# Reading a Nanobody Interface with Toxin HicA

The starting design is a nanobody modelled against the bacterial toxin HicA, which it meets with both its framework and its CDR loops.

Target sequence: MPKLKTLSGSDIIKILAIFGFTIKSQKGSHVKLSRTDGNIEQILTIPHHKELDKGTLKAIFRQASRFISESTLYPHFYSE

Starting nanobody: EVQLVESGGGLVQAGGSLRLSCVASGITLSGNAVAWYRQPPGNERDWVATIIDDSTYYADSVKGRFTVSRDNAKNTLYLQMNSLEPEDTATYYCWDQKYKIWGQGTLVTVSS

Predicted complex (target, then binder):
């Protein structure tokens, strides 16, 4: 059974940067990331904490999967 | 002295092809996430493609037309661009995620 990795907010930022998401702004403990492809801007907001609980990580995975295919994103969040 | 130097840009007709190069010095590209970005005139810098280890990732607008690759022996990142369209006109930049450095850019102009 694949295991969800232990990931910080900084780890998530690094993962999403692989797919072109860069920091657009920060408000409190949350960081807004965006990437642009032509006229379309794609935005993700994530909590920037040292450790994220499993529920939060799964929510981030779901939100990011709107823009990055699940099969592509999966190995960055789950280990075998 | 760390730098990334892009080359291979120029004027090309729609439907044509170009290959861009990004030569790194002072750092080793292997093992890093290294990417191509492009900045159309008057717009923000758009992500194009990333290579990390043997994995490649592409923006939807370039999938199937562009191929990113790396020659570790030459410490060089490449971008093969096929089926070019006028909307591909931009300054293309090389980016290294580990060292957070940009190249100076190479201009690609695609005419109709």
């Amino acid at each position: 059974m694949p295991k969800l990795k232990t990931l910080s907010g900084s780890d998530i930022i690094k993962i999403l940067a692989i797919f072109g998401f860069t920091i657009k702004s920060q408000k409190g403990s949350h960081v807004k990331l965006s990437r642009t492809d032509g006229n379309i801007e794609q935005i993700l907001t994530i909590p920037h904490h040292k450790e994220l609980d499993k529920g939060t990580l799964k929510a981030i995975f779901r939100q990011a999967s709107r823009f990055i295919s699940e099969s592509t994103l999966y190995p960055h969040f789950y280990s075998e | 002295e760390v730098q990334l130097v892009e080359s291979g840009g120029g004027l090309v007709q729609a439907g044509g092809s170009l290959r861009l190069s990004c030569v790194a010095s002072g750092i080793t590209l292997s093992g890093n996430a290294v990417a191509w970005y492009r900045q159309p005139p008057g717009n923000e810098r758009d992500w194009v493609a990333t290579i990390i280890d043997d994995s490649t990732y592409y923006a939807d607008s370039v999938k199937g037309r562009f191929t990113v690759s790396r020659d570790n022996a030459k410490n060089t990142l490449y971008l093969q661009m096929n089926s070019l369209e006028p909307e591909d006109t931009a300054t293309y930049y090389c980016w290294d995620q580990k060292y957070k450095i940009w190249g100076q850019g190479t201009l690609v102009t695609v005419s109709s």

In the binder's CDR2, Thr50 rests on target Ile18 and hydrogen-bonds to its backbone, while Tyr57 lies against target Ile18, Phe19 and Thr72 and hydrogen-bonds to His76. In CDR3, Gln97 bonds to the backbone of target Lys14. In the framework, Trp47 covers target Phe19 and Gly20, Asp46 touches target Thr36, Ser61 bonds to target Asp37, and Glu44 sits near the like-charged target Glu41.

Numbering is sequential along each chain, and all substitutions are in the binder. Every structure and binding effect here is computed, not measured.

## Variant 1

Suppose Tyr57Glu and Ala59Ser enter CDR2. What happens to binding?

Predicted binding decreases, so the starting design stays. Glu57 still touches target Phe19 and Thr72 but loses Ile18 and His76, and a carboxylate may suit this largely nonpolar patch poorly. Ser59, like alanine, only grazes target Asp37. Elsewhere, binder Tyr37 and Trp47 gain hydrogen bonds while Ser61 and Gln97 lose theirs.

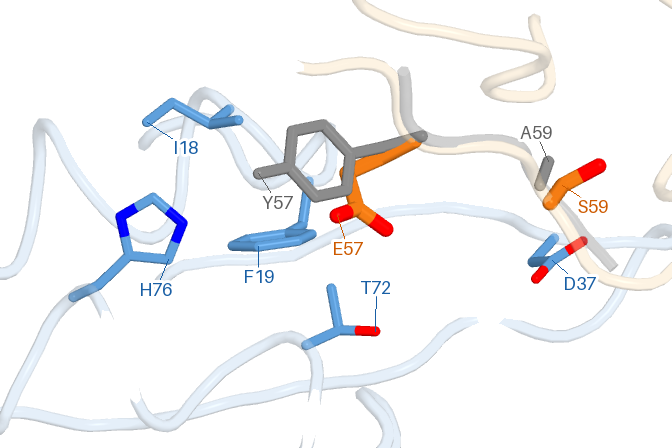
Tyr57Glu and Ala59Ser, with old side chains gray, new ones orange, and target Ile18, Phe19, Asp37, Thr72 and His76 blue. Throughout, dashed lines are the polar contacts of just the one model drawn; the description keeps to bonds found in a majority of the models.

## Variant 2

What is the expected affinity change for Tyr57Trp with Ala59Gly?

A large decrease, and neither is kept. No reliable pose emerges, so the new contacts are unknown. Tryptophan may not reproduce tyrosine's bond to target His76, and glycine may loosen the binder's backbone near target Asp37.

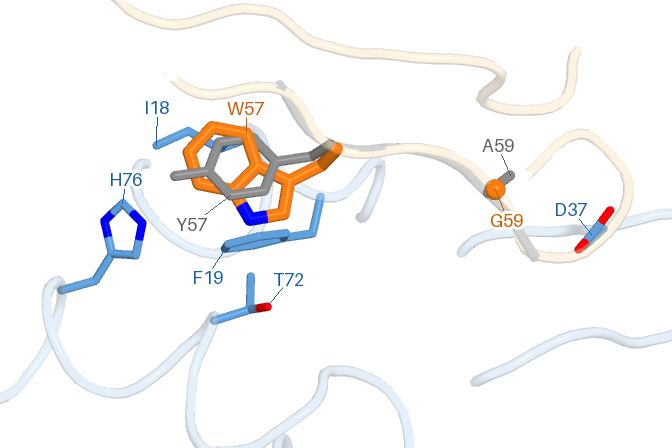
Tyr57Trp and Ala59Gly laid onto the earlier pose, near target Phe19, Asp37 and His76.

## Variant 3

Do Ala33Val and Tyr57Asn impair binding?

No, they improve predicted binding, and both carry forward. In CDR1, Ala33 has no steady contact, whereas the larger Val33 reaches Lys14, Ala17 and Ile18 on the target helix. Asn57 keeps only target Phe19. Binder Tyr37 and Trp47 gain hydrogen bonds to the backbones of target Gly20 and Thr36, while Gln97 loses its bond. Valine's nonpolar packing plausibly helps, but neither substitution is tested alone.

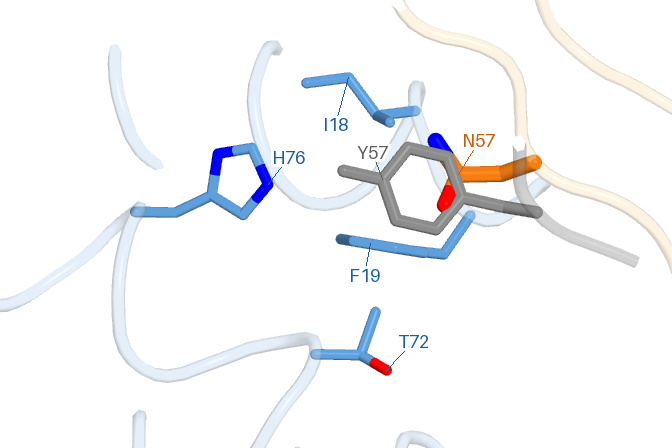
Tyr57Asn beside target Ile18, Phe19, Thr72 and His76.

## Variant 4

If Asn57Tyr and Lys98Tyr are introduced, how does binding respond?

Predicted binding falls sharply below the best design so far, and both are dropped. Asn57 touches target Phe19, while Lys98 in CDR3 has no steady partner. Tyr57 fits in the starting design, which casts suspicion on Tyr98 or the combination, but there is no dependable pose to explain the loss.

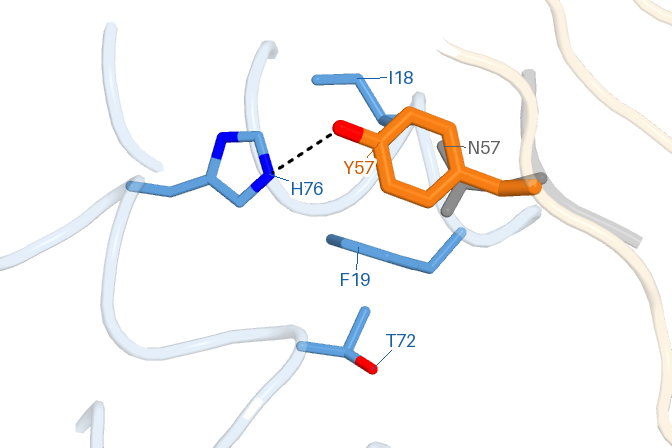
Asn57Tyr beside target Ile18, Phe19, Thr72 and His76.

## Variant 5

What affinity change is expected from Thr50Ile with Asn57Leu?

A steep decrease, with no convincing pose, so neither stays. Isoleucine lacks threonine's hydroxyl, the likely partner for the backbone of target Ile18. Leucine also removes a polar amide beside target Phe19, and either change could be responsible.

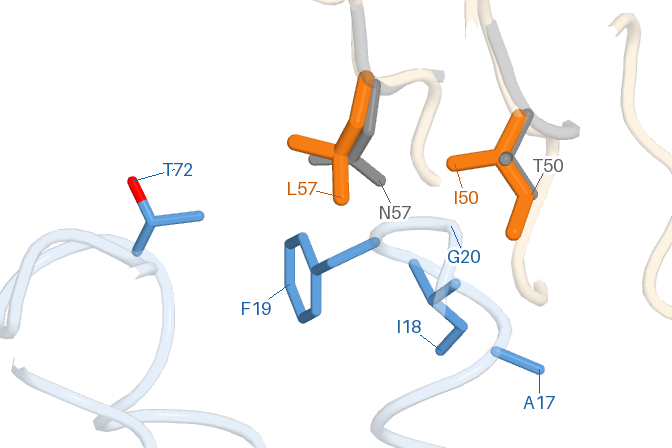
Thr50Ile and Asn57Leu overlaid on the earlier pose, near target Ile18, Phe19 and Thr72.

## Variant 6

Do Ile52Val and Asp54Gly weaken binding?

No, modelled binding improves, and both CDR2 substitutions join the best design so far. Val52 rests on target Ile18 as isoleucine does, and position 54 has no steady contact either way. Binder Tyr37 now reaches target Thr22, and binder Asp60 gains a backbone hydrogen bond with target Asp37. A trimmer, more flexible loop may let the framework settle closer.

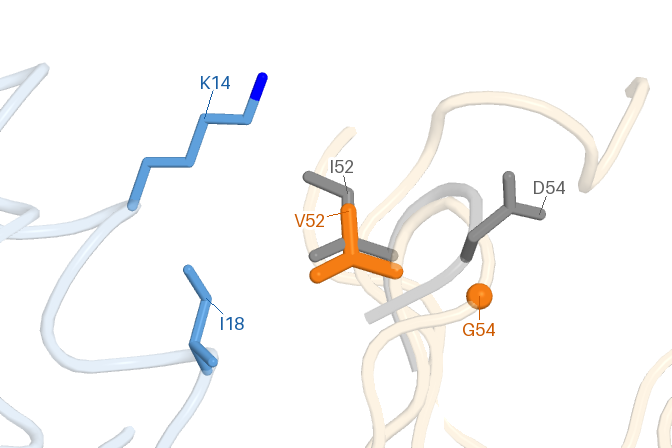
Ile52Val and Asp54Gly with target Lys14 and Ile18.

## Variant 7

Thr50Phe and Trp95Arg go in together. What happens to binding?

Predicted binding drops greatly, leaving no trustworthy pose, and the pair is discarded. Phenylalanine puts a bulky ring where threonine bonds to target Ile18. In CDR3, arginine replaces the aromatic surface lying on target Ala17 and Thr22 with a charge. Both crowding and lost packing are plausible.

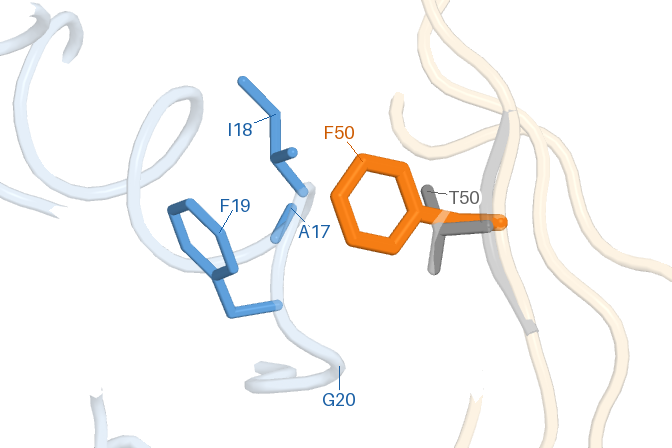
Thr50Phe placed on the earlier pose, near target Ala17, Ile18, Phe19 and Gly20.

## Variant 8

How is affinity expected to change with Gly54Asp and Asn57Phe?

It decreases sharply, the pose becomes uncertain, and neither is kept. Asp54 returns a charge to a position without steady contact, and phenylalanine replaces the amide beside target Phe19. Earlier designs accommodate Asp54, so Phe57 is the likelier cause.

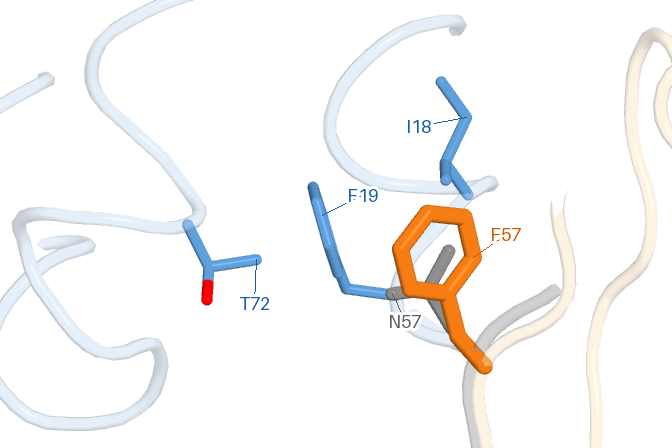
Asn57Phe laid onto the earlier pose, near target Ile18, Phe19 and Thr72.

## Variant 9

Do Gln97Met and Lys100Ser in CDR3 impair binding?

Yes, predicted binding is impaired, and both are set aside. Met97 keeps glutamine's contacts with target Lys14 and Ala17 and adds Ile13, while Ser100 loses a faint touch on target Ile23. Binder Val33, Tyr37 and Asp60 lose their links to target Lys14, Thr22 and Asp37, respectively, which may outweigh the local gain.

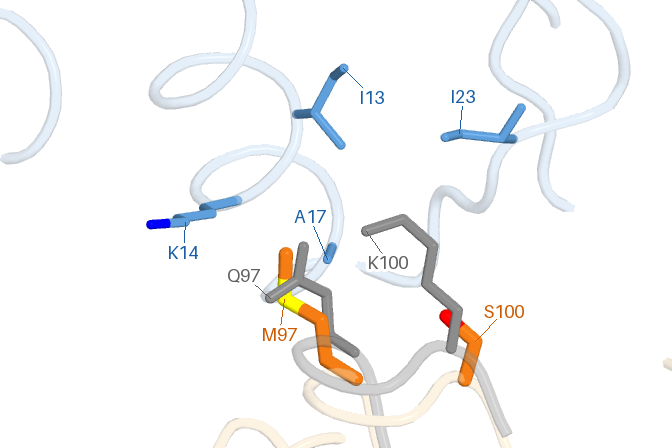
Gln97Met and Lys100Ser with target Ile13, Lys14, Ala17 and Ile23.

## Variant 10

Suppose Thr50Ile is paired with Ala59Asn. What happens to binding?

Computed binding falls steeply, with no settled pose, so neither carries forward. The hydroxyl beside target Ile18 is again removed, suggesting that it matters, although the larger Asn59 could also fit poorly near target Asp37.

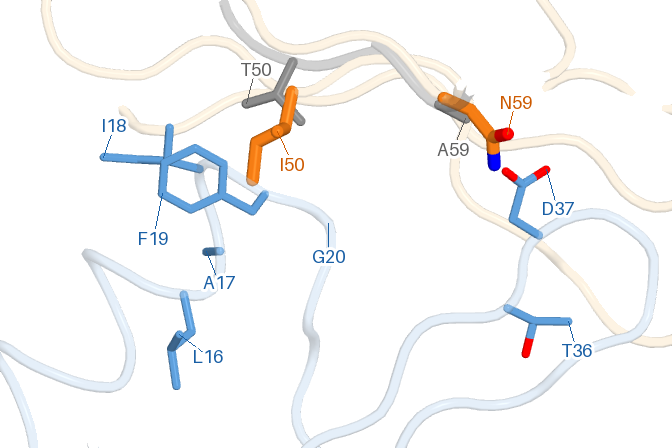
Thr50Ile and Ala59Asn overlaid on the earlier pose, near target Ile18, Thr36 and Asp37.

## Variant 11

What is the expected affinity change for Thr50Ile with Trp95Ile?

A large decrease, and both are dropped. No reliable pose remains. Isoleucine offers neither threonine's hydroxyl to target Ile18 nor tryptophan's broad face to target Ala17 and Thr22, so being nonpolar is apparently not enough.

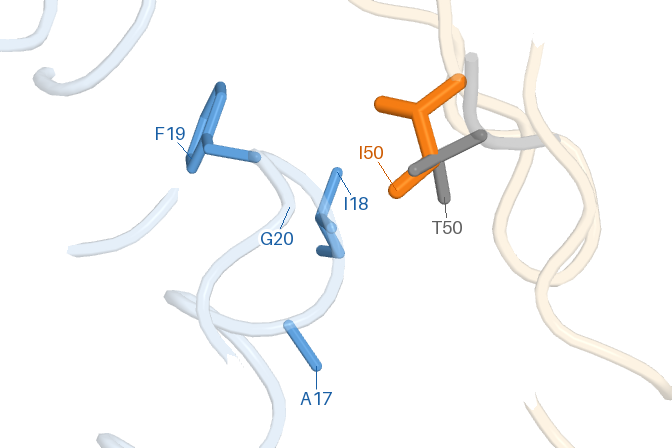
Thr50Ile beside target Ala17, Ile18, Phe19 and Gly20.

## Variant 12

Is binding impaired by Val33Trp with Gln97Gly?

Yes, predicted binding suffers severely, and neither stays. Val33 and Gln97 both lie against target Lys14 and Ala17. Tryptophan may overfill that space while glycine removes a contacting side chain, though the pose is too uncertain to tell.

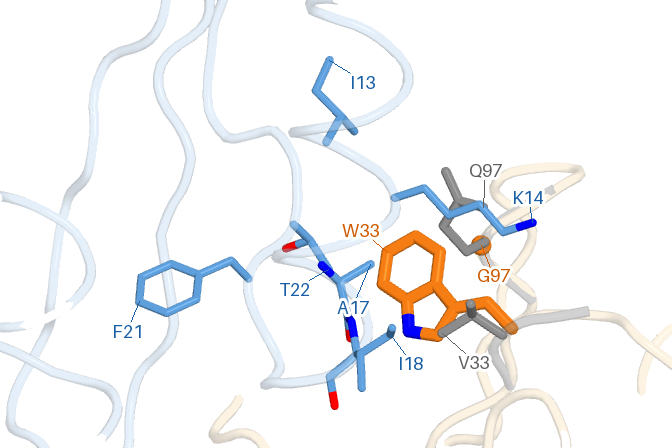
Val33Trp and Gln97Gly placed on the earlier pose, near target Lys14, Ala17 and Ile18.

## Variant 13

If Val33Ile and Asn57Trp are introduced, what happens to binding?

Predicted binding stays about the same, and the best design so far stands. Trp57 adds target Ile18 and Thr72 to the Phe19 contact, while Ile33 keeps target Lys14 and Ile18 but loses Ala17. Binder Trp47, Asp60 and Gln97 also give up contacts, so gains and losses may cancel.

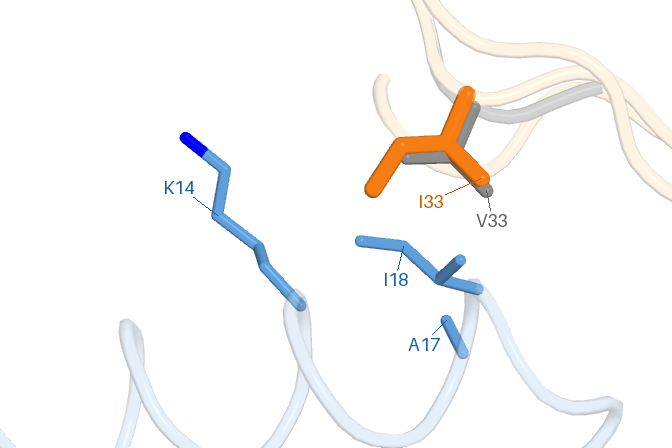
Val33Ile beside target Lys14, Ala17 and Ile18.

## Variant 14

What affinity change is predicted for Val52Ile with Asn57Phe?

A sharp decrease, without a credible pose, so both are discarded. Ile52 fits against target Ile18 in earlier designs, which again points to Phe57, beside target Phe19. Ring size cannot be the whole reason, since tyrosine and tryptophan each fit there in some designs.

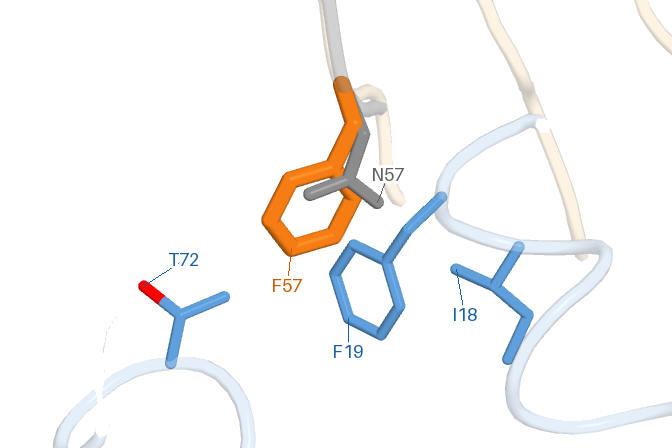
Asn57Phe overlaid on the earlier pose, near target Ile18, Phe19 and Thr72.

## Variant 15

Do Leu29Ile and Val52Tyr impair binding?

No, predicted binding improves, and both carry forward. Tyr52 keeps valine's contact with target Ile18, and also lies against target Lys14 and hydrogen-bonds to it. A ring tipped with a hydroxyl suits lysine's nonpolar stem and polar end. This may outweigh binder Asp60 losing its bond to target Asp37 and binder Asp46 nearing that same negative charge. Position 29 in CDR1 has no steady contact before or after, but could act indirectly.

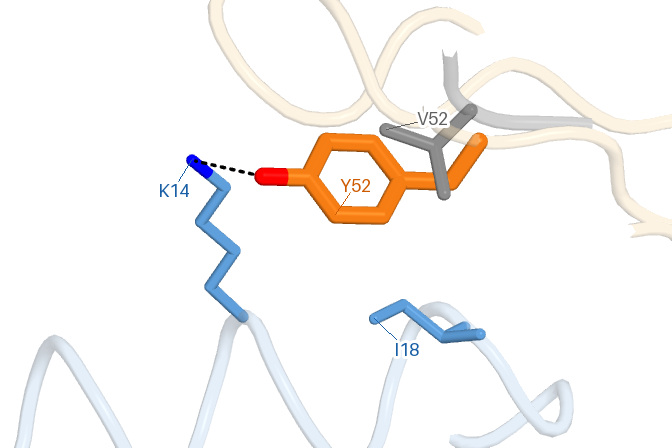
Val52Tyr beside target Lys14 and Ile18.

## Variant 16

Thr50Leu and Trp95Ile go in together. How does binding respond?

Modelled binding falls far below the best design so far, and neither is kept. The pose is unresolved, but leucine may crowd target Ile18, and isoleucine probably covers target Ala17 and Thr22 less well than tryptophan. By this stage Thr50 touches target Ile18 without a hydrogen bond, so its small size may matter too.

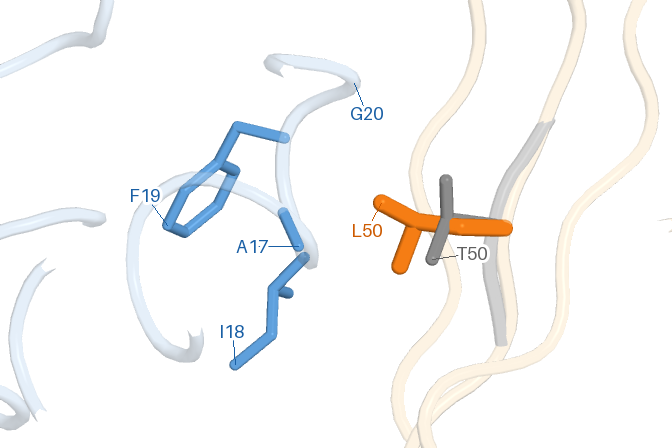
Thr50Leu laid onto the earlier pose, near target Ala17, Ile18, Phe19 and Gly20.

## Variant 17

What is the expected affinity change for Tyr52Arg with Asn57Lys?

A large decrease, with no dependable pose, so both are dropped. Arginine puts a positive charge where tyrosine meets target Lys14, inviting repulsion. Lysine brings another charge beside the nonpolar target Phe19, which may add to the cost.

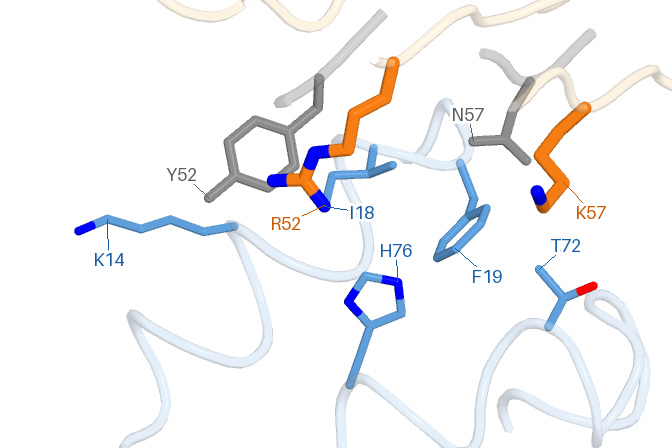
Tyr52Arg and Asn57Lys with target Lys14, Ile18, Phe19, Thr72 and His76.

## Variant 18

Do Tyr52Arg and Trp95Ser weaken binding?

Yes, predicted binding weakens greatly, and neither stays. The binder gives up one aromatic side chain on target Lys14 and Ile18 and another on target Ala17 and Thr22. That lost surface could explain why no clear pose emerges.

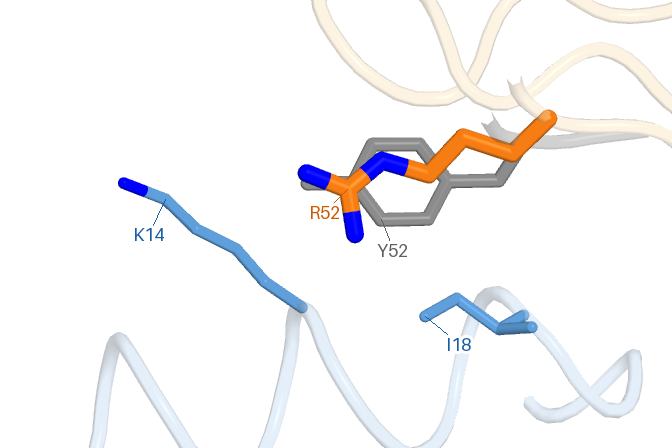
Tyr52Arg beside target Lys14 and Ile18.

## Variant 19

Suppose Thr50Lys and Tyr52Thr are introduced. What happens to binding?

Computed binding decreases sharply, the pose is uncertain, and both are set aside. Lysine is probably too long or too charged for threonine's place against target Ile18, while Thr52 may fall short of target Lys14, which tyrosine reaches.

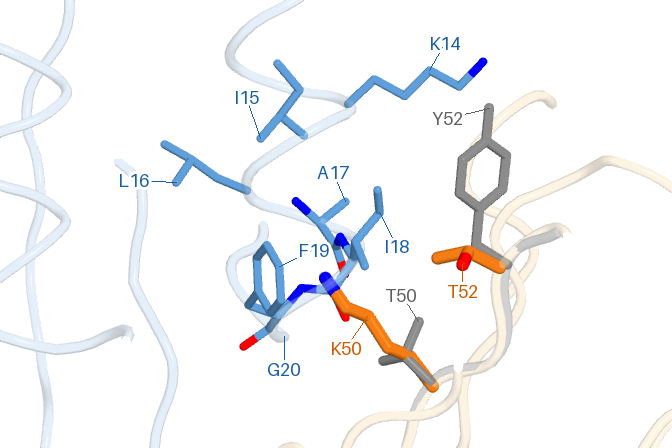
Thr50Lys and Tyr52Thr placed on the earlier pose, near target Lys14, Ile18 and Phe19.

## What HicA wants from a binder

The best design overall is variant 15, predicted to bind far better than the start and modelled with a confident interface. It carries Leu29Ile, Ala33Val, Ile52Tyr, Asp54Gly and Tyr57Asn.

Final nanobody: EVQLVESGGGLVQAGGSLRLSCVASGITISGNVVAWYRQPPGNERDWVATIYDGSTNYADSVKGRFTVSRDNAKNTLYLQMNSLEPEDTATYYCWDQKYKIWGQGTLVTVSS

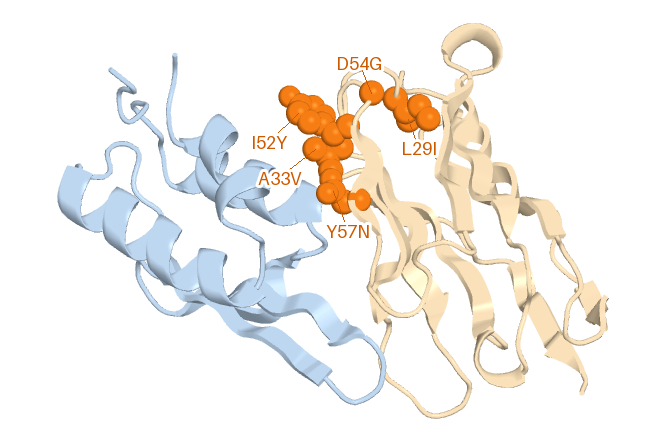
The final complex, with the target pale blue, the binder pale orange and side chains that differ from the start as orange spheres.

The predictions favor close packing around target Lys14, Ala17 and Ile18. On the binder, that means a modest branched side chain at 33, a small threonine at 50, a hydrogen-bonding tyrosine at 52, a broad tryptophan at 95 and glutamine at 97. Asparagine serves at 57, where the fit of larger residues seems to depend on context. Framework Tyr37, Trp47 and Ser61 extend the interface through hydrogen bonds to target Gly20, Thr36 and Asp37.

The predictions disfavor variants that enlarge binder Thr50, replace Trp95, or place arginine at 52, phenylalanine at 57 or tryptophan at 33. Because the substitutions come in pairs, each preference is an inference. Overall, they favor adding contact with the target helix while keeping the framework's contacts largely in place.